The target is the CarD-like/TRCF RNAP-interacting domain-containing protein from a Chloroflexota bacterium.

Target sequence: MFAIGDKVVHPRYGAGTIVDIEEKHMGGEATRYYIIELIGRPSRLMVPVDNAANIGLRPPIRQIQRVFQVLTQEPVPLPSDHRARREQLTELLRTGDPLLIGEVLRNLAWRDHRSRLTEADSKLYQQAQNFLAGELAASQGIDLEEARGQLLSALDFPNEG

Starting minibinder: QKIKKKEIIIDGVEFTLFYDDDGKLLFVKYAPNDDDDDKKVIKKVLGYLDFSKKNNLFIFDEQ

Modelled complex:
């Protein structure tokens, strides 16, 4: 059960804050709703309290340094086939798991370092950045663009210089 | 499992309603405007859901 002021992460829409909890009656039944203000988006989510666990709503990762550890690990080559690559990356992003999304960010950043990303890859790269920056911002109480900068600064490829 | 969505407009405000395979509402996404607080927004959405249920209007779009 989350309270007003709590930071939460939606597996698809990313990090936000519980700004209100509303109770409404419909057909004689009382239903409670979280109202979530999303970080970095002009949108809010209305989530039935009883569905929060089912949709994967969670607090920000407790050990945010684990994300940074993933970002500093050796990058893994992505599939050269565009369809296979999109399918793999989309599946990882769909998990809403910040460690798996960190792998996506790391591997796409390395691919971009070696050559320019396609438009499709660039969208997935931005999606991974947005998700992790939002979760970091929520976890640390910092500005979204400061969080994005910290994530990108952690990406350092050997023999670059 | 497939998430189904439906976009609606109520009083100029856009809502995206997300449902599971069984038609159960999972969550709603919306952009608040300056004129509405969350109570008014929730009332609009719940009114729509109640109207739809009473008239058997279960139309869903797939993601």
């Amino acid at each position: 059960m989350f309270a007003i002021g709590d930071k939460v992460v939606h597996p698809r829409y990313g990090a936000g804050t519980i700004v209100d909890i509303e109770e409404k009656h419909m057909g004689g039944e009382a239903t409670r709703y979280y109202i979530i203000e999303l970080i970095g988006r002009p949108s809010r989510l209305m989530v039935p309290v009883d569905n929060a666990a089912n949709i994967g709503l969670r607090p920000p990762i407790r050990q945010i340094q684990r994300v940074f550890q993933v970002l500093t690990q050796e990058p893994v080559p992505l599939p050269s086939d565009h369809r296979a690559r999109r399918e793999q990356l989309t599946e990882l992003l769909r998990t809403g798991d910040p460690l798996l999304i960190g792998e996506v960010l790391r591997n796409l950043a390395w691919r971009d370092h070696r050559s320019r990303l396609t438009e499709a890859d660039s969208k997935l790269y931005q999606q991974a950045q947005n998700f992790l920056a939002g979760e970091l911002a929520a976890s640390q109480g910092i500005d979204l663009e400061e969080a994005r900068g910290q994530l990108l600064s952690a990406l350092d490829f050997p023999n670059e210089g | 499992q497939k998430i189904k969505k439906k976009e609606i407009i109520i009083d100029g405000v856009e809502f995206t309603l997300f449902y599971d395979d069984d038609g159960k509402l999972l969550f709603v996404k919306y952009a608040p405007n300056d004129d509405d607080d969350d109570k008014k927004v929730i009332k609009k959405v719940l009114g729509y859901l109640d109207f739809s249920k009473k008239n058997n209007l279960f139309i869903f779009d797939e993601q």

All structures and binding effects here are computed predictions that only experiments could confirm.

The first round applies p.Leu25Ser + p.Phe27Asn + p.Ala31Trp + p.Val45Thr to the binder. Phe27, on its third strand, lies against target His10, Tyr13, Leu45, Val47 and Ile55. In the flanking loops, Leu25 makes a backbone hydrogen bond to target Asn51 and Ala31 grazes target Pro42 and Ser43, while helical Val45 touches target Met46. The variant is expected to be a far weaker binder, and it cannot be placed reliably on the target. Removing an aromatic ring from a largely hydrophobic patch is a plausible cause, though the substitutions cannot be separated.

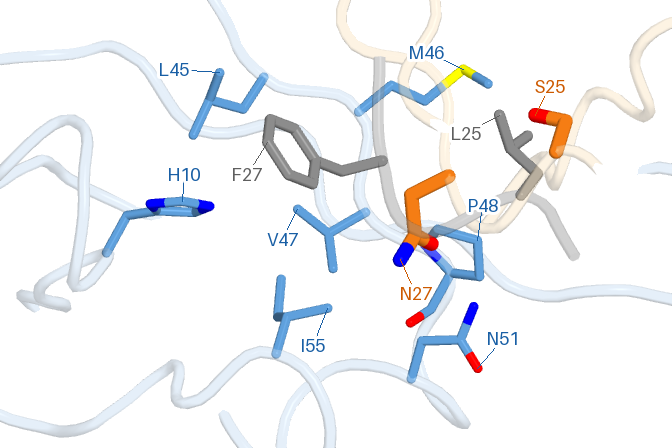
Binder p.Phe27Asn and p.Leu25Ser, overlaid on the parent's pose, with old side chains gray, new ones orange and target residues, including His10, Leu45, Val47 and Asn51, blue. Dashes in these pictures mark polar contacts in a single prediction; only those that persist from model to model count as bonds in the text.

The starting design remains the parent for p.Lys29Glu. Lys29, also on the third strand, rests against target Tyr13, Ser43 and Leu45. This substitution is expected to help and is carried forward. Glu29 keeps those neighbours and adds hydrogen bonds to Tyr13 and Ser43, whose hydroxyls suit a carboxylate. These bonds probably explain the gain, although packing also shifts elsewhere, with binder Phe18 leaving target Tyr13 and binder Tyr30 reaching target Met46.

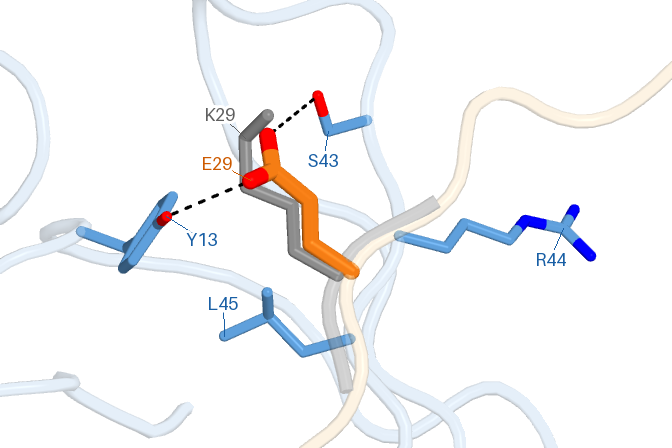
Binder p.Lys29Glu with target Tyr13, Ser43, Arg44 and Leu45.

Next comes p.Gly47Asp, in the binder's helix, where glycine only brushes target Lys24. The result is expected to be a stronger binder and becomes the parent. Asp47 forms a salt bridge with that lysine, so the likely benefit is a charge pair that glycine cannot supply.

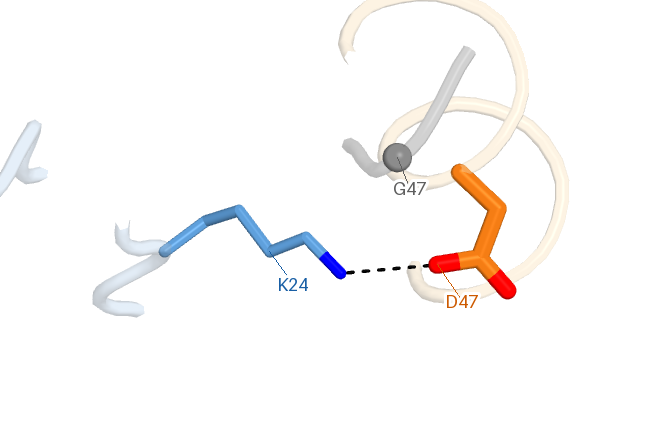
Binder p.Gly47Asp with target Lys24.

Round four combines p.Ile8Val + p.Pro32Leu + p.Leu46Ile + p.Asp50Ala. Ile8, on the binder's first strand, has no lasting target contact, and loop residue Pro32 leans on target Arg44. In the helix, Leu46 sits among target Lys24, Met26, Tyr33 and Met46, and Asp50 also touches Met26. Together they are expected to hurt, so the parent stays. Val8 remains off the interface and Leu32 still meets Arg44, but neither Ile46 nor Ala50 holds target Met26, suggesting that covering this methionine matters.

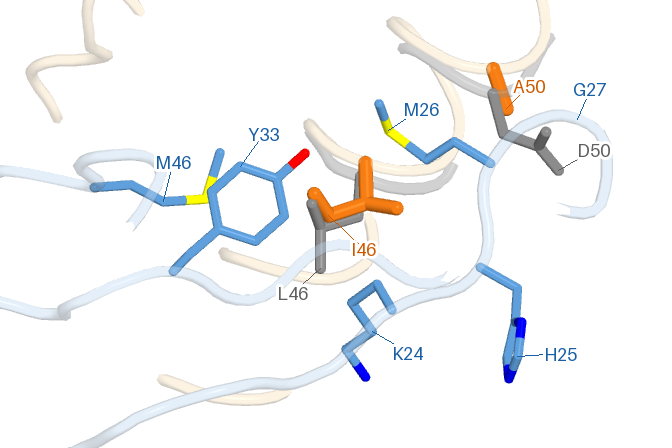
Binder p.Leu46Ile and p.Asp50Ala near target Lys24, Met26, Tyr33 and Met46.

The following round takes p.Leu46Ile alone, at the leucine spanning target Lys24, Met26, Tyr33 and Met46. A weaker binder is expected, and the substitution is dropped. Ile46 loses Met26 while keeping the other partners. Isoleucine branches nearer the backbone, so its shape probably denies it the same reach.

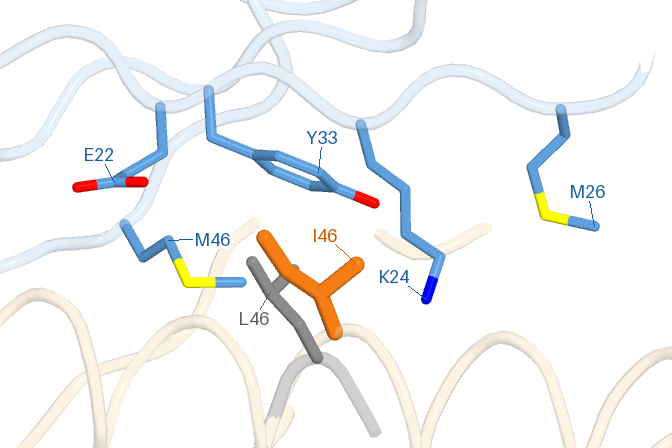
Binder p.Leu46Ile among target Lys24, Met26, Tyr33 and Met46.

Then p.Pro32Leu is tried by itself, replacing the loop proline beside target Arg44. It is expected to make little difference and is not retained. Leu32 lies against the same arginine, which apparently accepts either nonpolar neighbour.

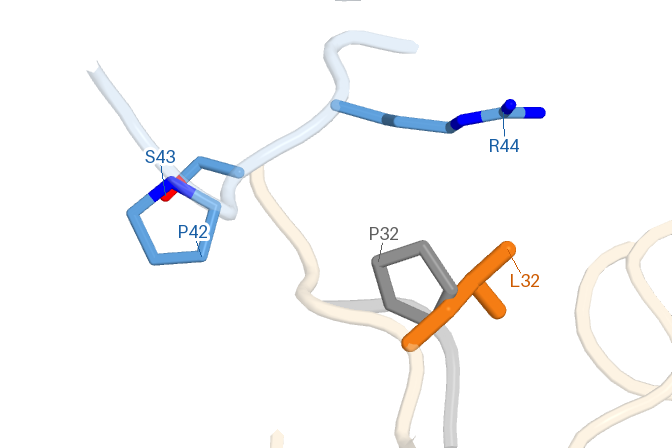
Binder p.Pro32Leu beside target Pro42, Ser43 and Arg44.

In round seven, p.Ile42Leu alters a helix residue that contacts target Glu22 and Ile35. This is expected to hurt, and the parent stands. Leu42 keeps both partners and also reaches target Met46, so the contacts do not explain the loss.

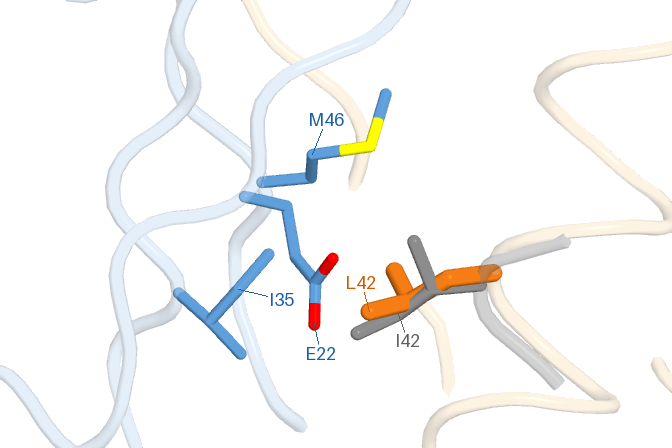
Binder p.Ile42Leu with target Glu22, Ile35 and Met46.

The next variant carries p.Lys24Met + p.Leu25Met + p.Lys39Arg + p.Ile42Leu. Binder loop residues Lys24 and Leu25 hydrogen-bond to target Asn51, the latter through its backbone. In the helix, Lys39 forms salt bridges with target Asp20 and Glu22, and Ile42 touches target Glu22 and Ile35. This design is expected to be a much weaker binder and is discarded. Met24 loses its hydrogen bond, while Met25 keeps its own and adds packing against target Tyr33, Met46 and Pro48. Arg39 touches Glu22 without either salt bridge, and Leu42 shifts to target Lys24, Tyr33 and Met46. Binder Val28, Val45 and Leu46 all lose their packing against target Met46. Lost polar bonds and rearranged packing could both contribute.

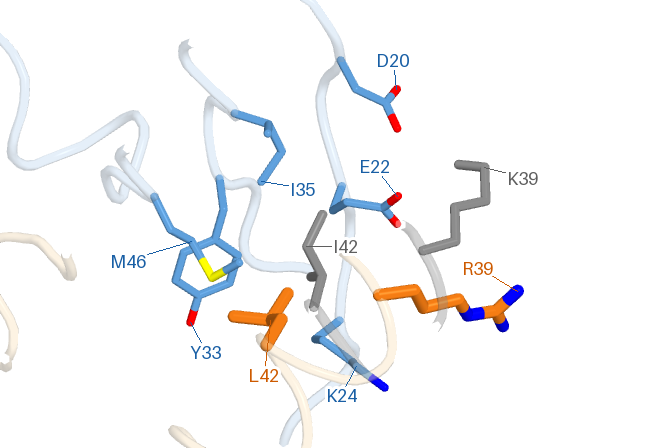
Binder p.Ile42Leu and p.Lys39Arg near target Asp20, Glu22, Tyr33, Ile35 and Met46.

With p.Val45Leu, a helix side chain touching target Met46 grows larger. Binding is expected to stay about the same, so the parent is kept. Binder Leu45 still contacts the methionine, suggesting room for either side chain. Binder Asp38 loses its packing against target Arg44 at no evident cost.

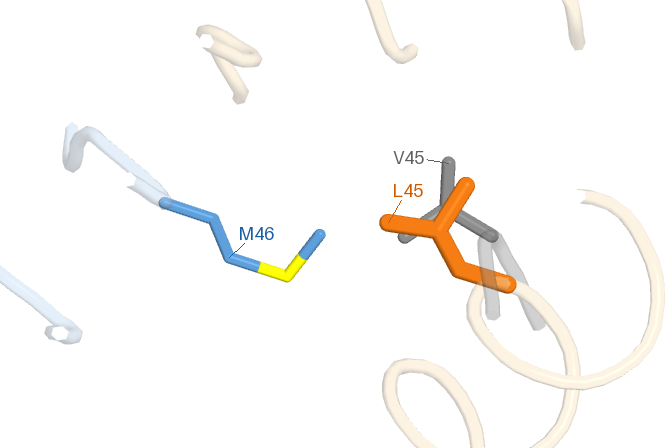
Binder p.Val45Leu with target Met46.

Round ten tests p.Val28Ala on the third strand, where valine meets target Met46 through both its side chain and a backbone-to-backbone hydrogen bond. The substitution is expected to hurt and is set aside. Ala28 preserves the hydrogen bond but loses the packing, which suggests that strand pairing needs nonpolar support here. Binder Asp38 again loses packing against target Arg44, but the previous round tolerates that.

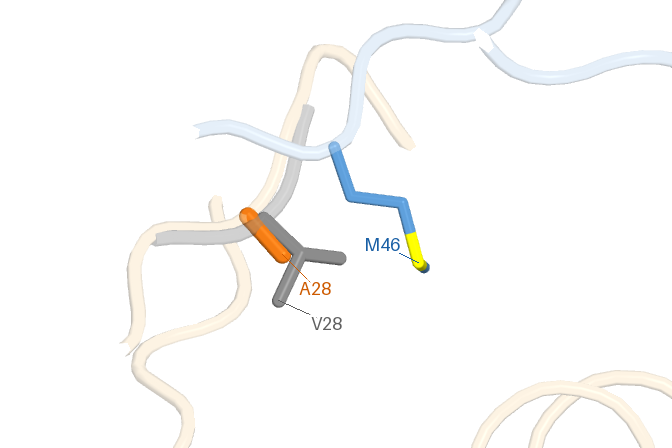
Binder p.Val28Ala with target Met46.

Another combination follows, p.Leu25Glu + p.Asp38Glu + p.Ile42Leu + p.Leu46Arg. In the parent, the Leu25 backbone bonds to target Asn51, helical Asp38 pairs with target Arg44, Ile42 meets target Glu22 and Ile35, and Leu46 covers target Lys24, Met26, Tyr33 and Met46. The set is expected to hurt severely and is rejected. No trustworthy bound arrangement emerges. Arg46 would bring positive charge into a largely nonpolar site beside a lysine, and Leu42 is already unfavorable alone, but the blame cannot be apportioned.

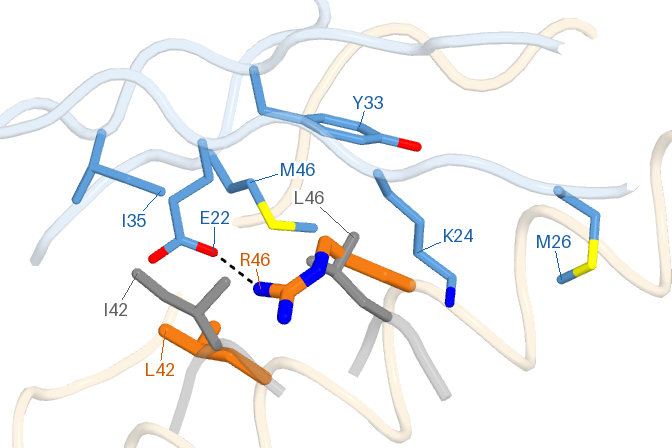
Binder p.Leu46Arg and p.Ile42Leu with target Lys24, Met26, Tyr33, Ile35 and Met46.

Round twelve brings p.Ala31Thr + p.Asp34Pro + p.Asp35Gly + p.Val45Leu. In the binder's loop, Ala31 skims target Pro42 and Ser43, while Asp34 and Asp35 have no persistent target contact. Helical Val45 touches target Met46. The variant is expected to be a stronger binder and becomes the parent. Thr31 now rests against target Pro42, binder Leu45 keeps the methionine contact, and Pro34 and Gly35 stay off the interface. Since p.Val45Leu alone is neutral, the loop substitutions may be responsible, through packing, conformation or reduced negative charge, but none is isolated.

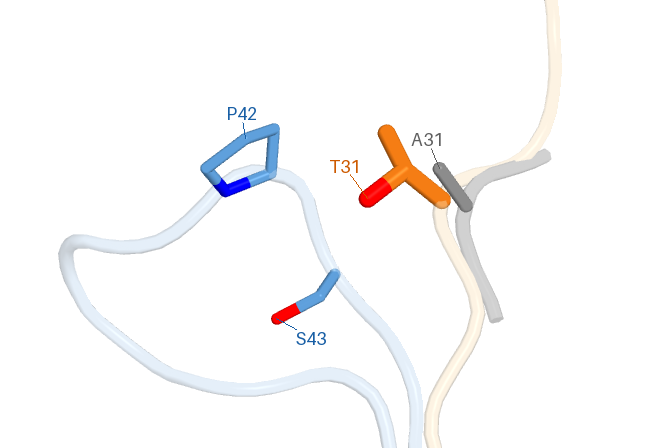
Binder p.Ala31Thr beside target Pro42 and Ser43.

On this parent, p.Asp38Glu lengthens the helix residue that forms a salt bridge with target Arg44. It is expected to neither help nor hurt, and Asp38 stays. Glu38 preserves the bridge, so charge seems to matter more than length.

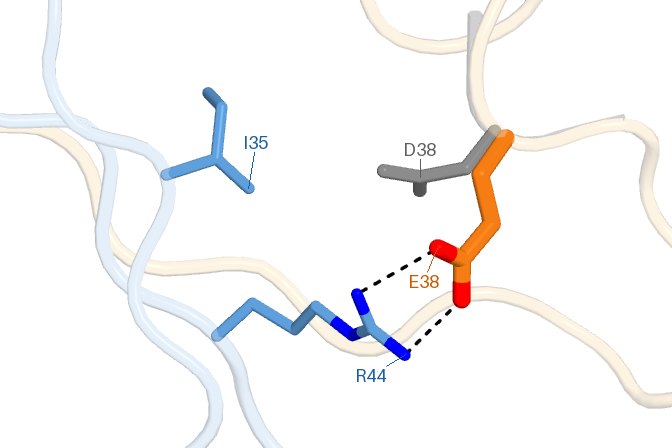
Binder p.Asp38Glu with target Ile35 and Arg44.

The substitution p.Ile9Thr affects a first-strand residue with no stable target contact. Little change in binding is expected, and it is not adopted. Thr9 also lies away from the target, which probably explains the indifference.

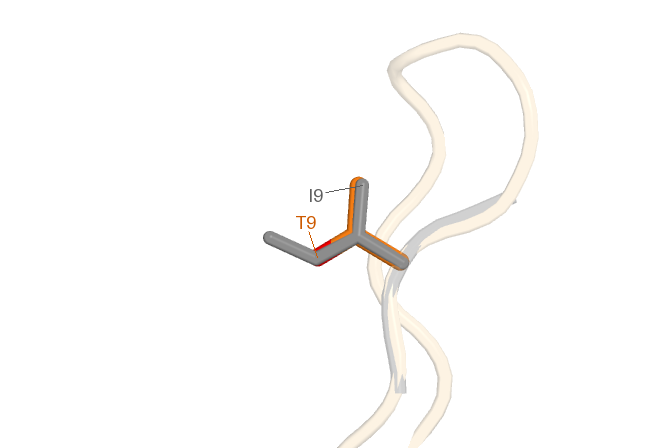
Binder p.Ile9Thr, with no target residue near enough to draw.

In round fifteen, p.Lys24Ser shortens a binder loop residue that by now only grazes target Asn51. The variant is expected to bind about as well as the parent, which is retained. Ser24 gives up that marginal contact, which apparently contributes little.

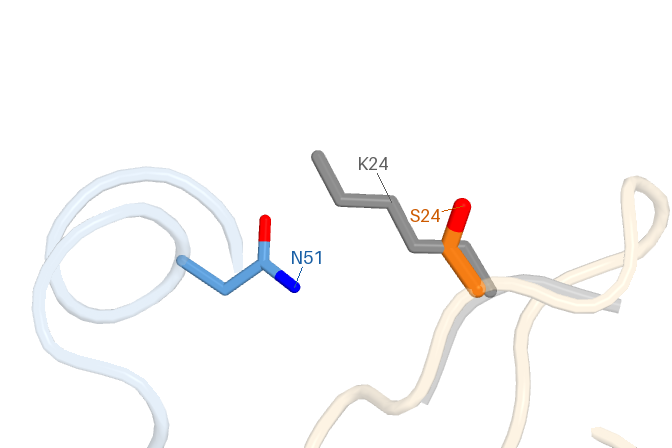
Binder p.Lys24Ser near target Asn51.

Then p.Lys43Arg replaces a helix lysine that has no regular partner on the target. The effect on binding is expected to be negligible, and Lys43 remains. Arg43 finds no partner either, consistent with a position outside the interface.

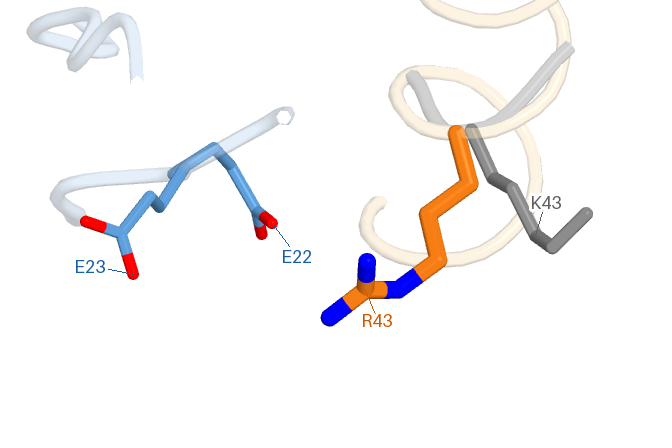
Binder p.Lys43Arg near target Glu22 and Glu23.

The best design overall carries p.Lys29Glu + p.Ala31Thr + p.Asp34Pro + p.Asp35Gly + p.Val45Leu + p.Gly47Asp. It is expected to be a far stronger binder than the starting design, and its interface is modelled with confidence.

Final sequence: QKIKKKEIIIDGVEFTLFYDDDGKLLFVEYTPNPGDDDKKVIKKLLDYLDFSKKNNLFIFDEQ

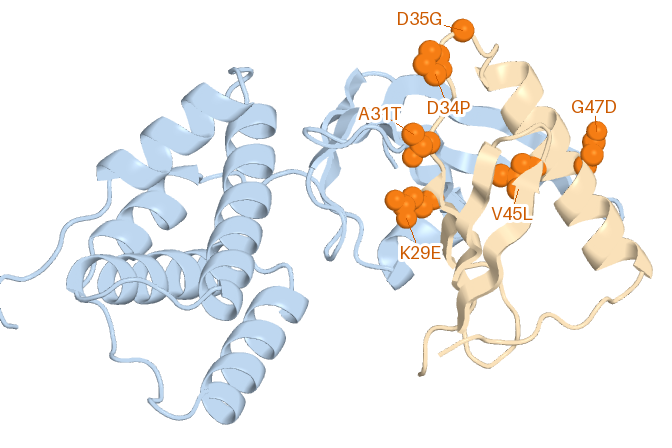
The whole final complex, with the target pale blue, the binder pale orange and side chains that differ from the start as orange spheres.

For this target, the predictions favor a binder strand that pairs with the backbone of target Arg44 and Met46, supported by a helix alongside. On the strand, they favor Val28 against target Met46 and Glu29 bonding to target Tyr13 and Ser43. Aromatic Phe27 appears to anchor the neighbouring hydrophobic patch, though it is never changed alone. The adjoining binder loop fares well with Thr31, Pro34 and Gly35 together.

On the helix, the predictions favor specific nonpolar shapes: Ile42 against target Ile35, and Leu46 reaching target Met26, while binder position 45 accepts valine or leucine. Complementary charges surround these, with Asp47 facing target Lys24, either acid at position 38 facing target Arg44, and Lys39 facing target Asp20 and Glu22. They argue against shrinking binder Val28 or exchanging leucine and isoleucine at positions 42 and 46. Less certainly, because the evidence comes from combinations, they also disfavor a small polar residue at binder position 27 or a positive charge at 46.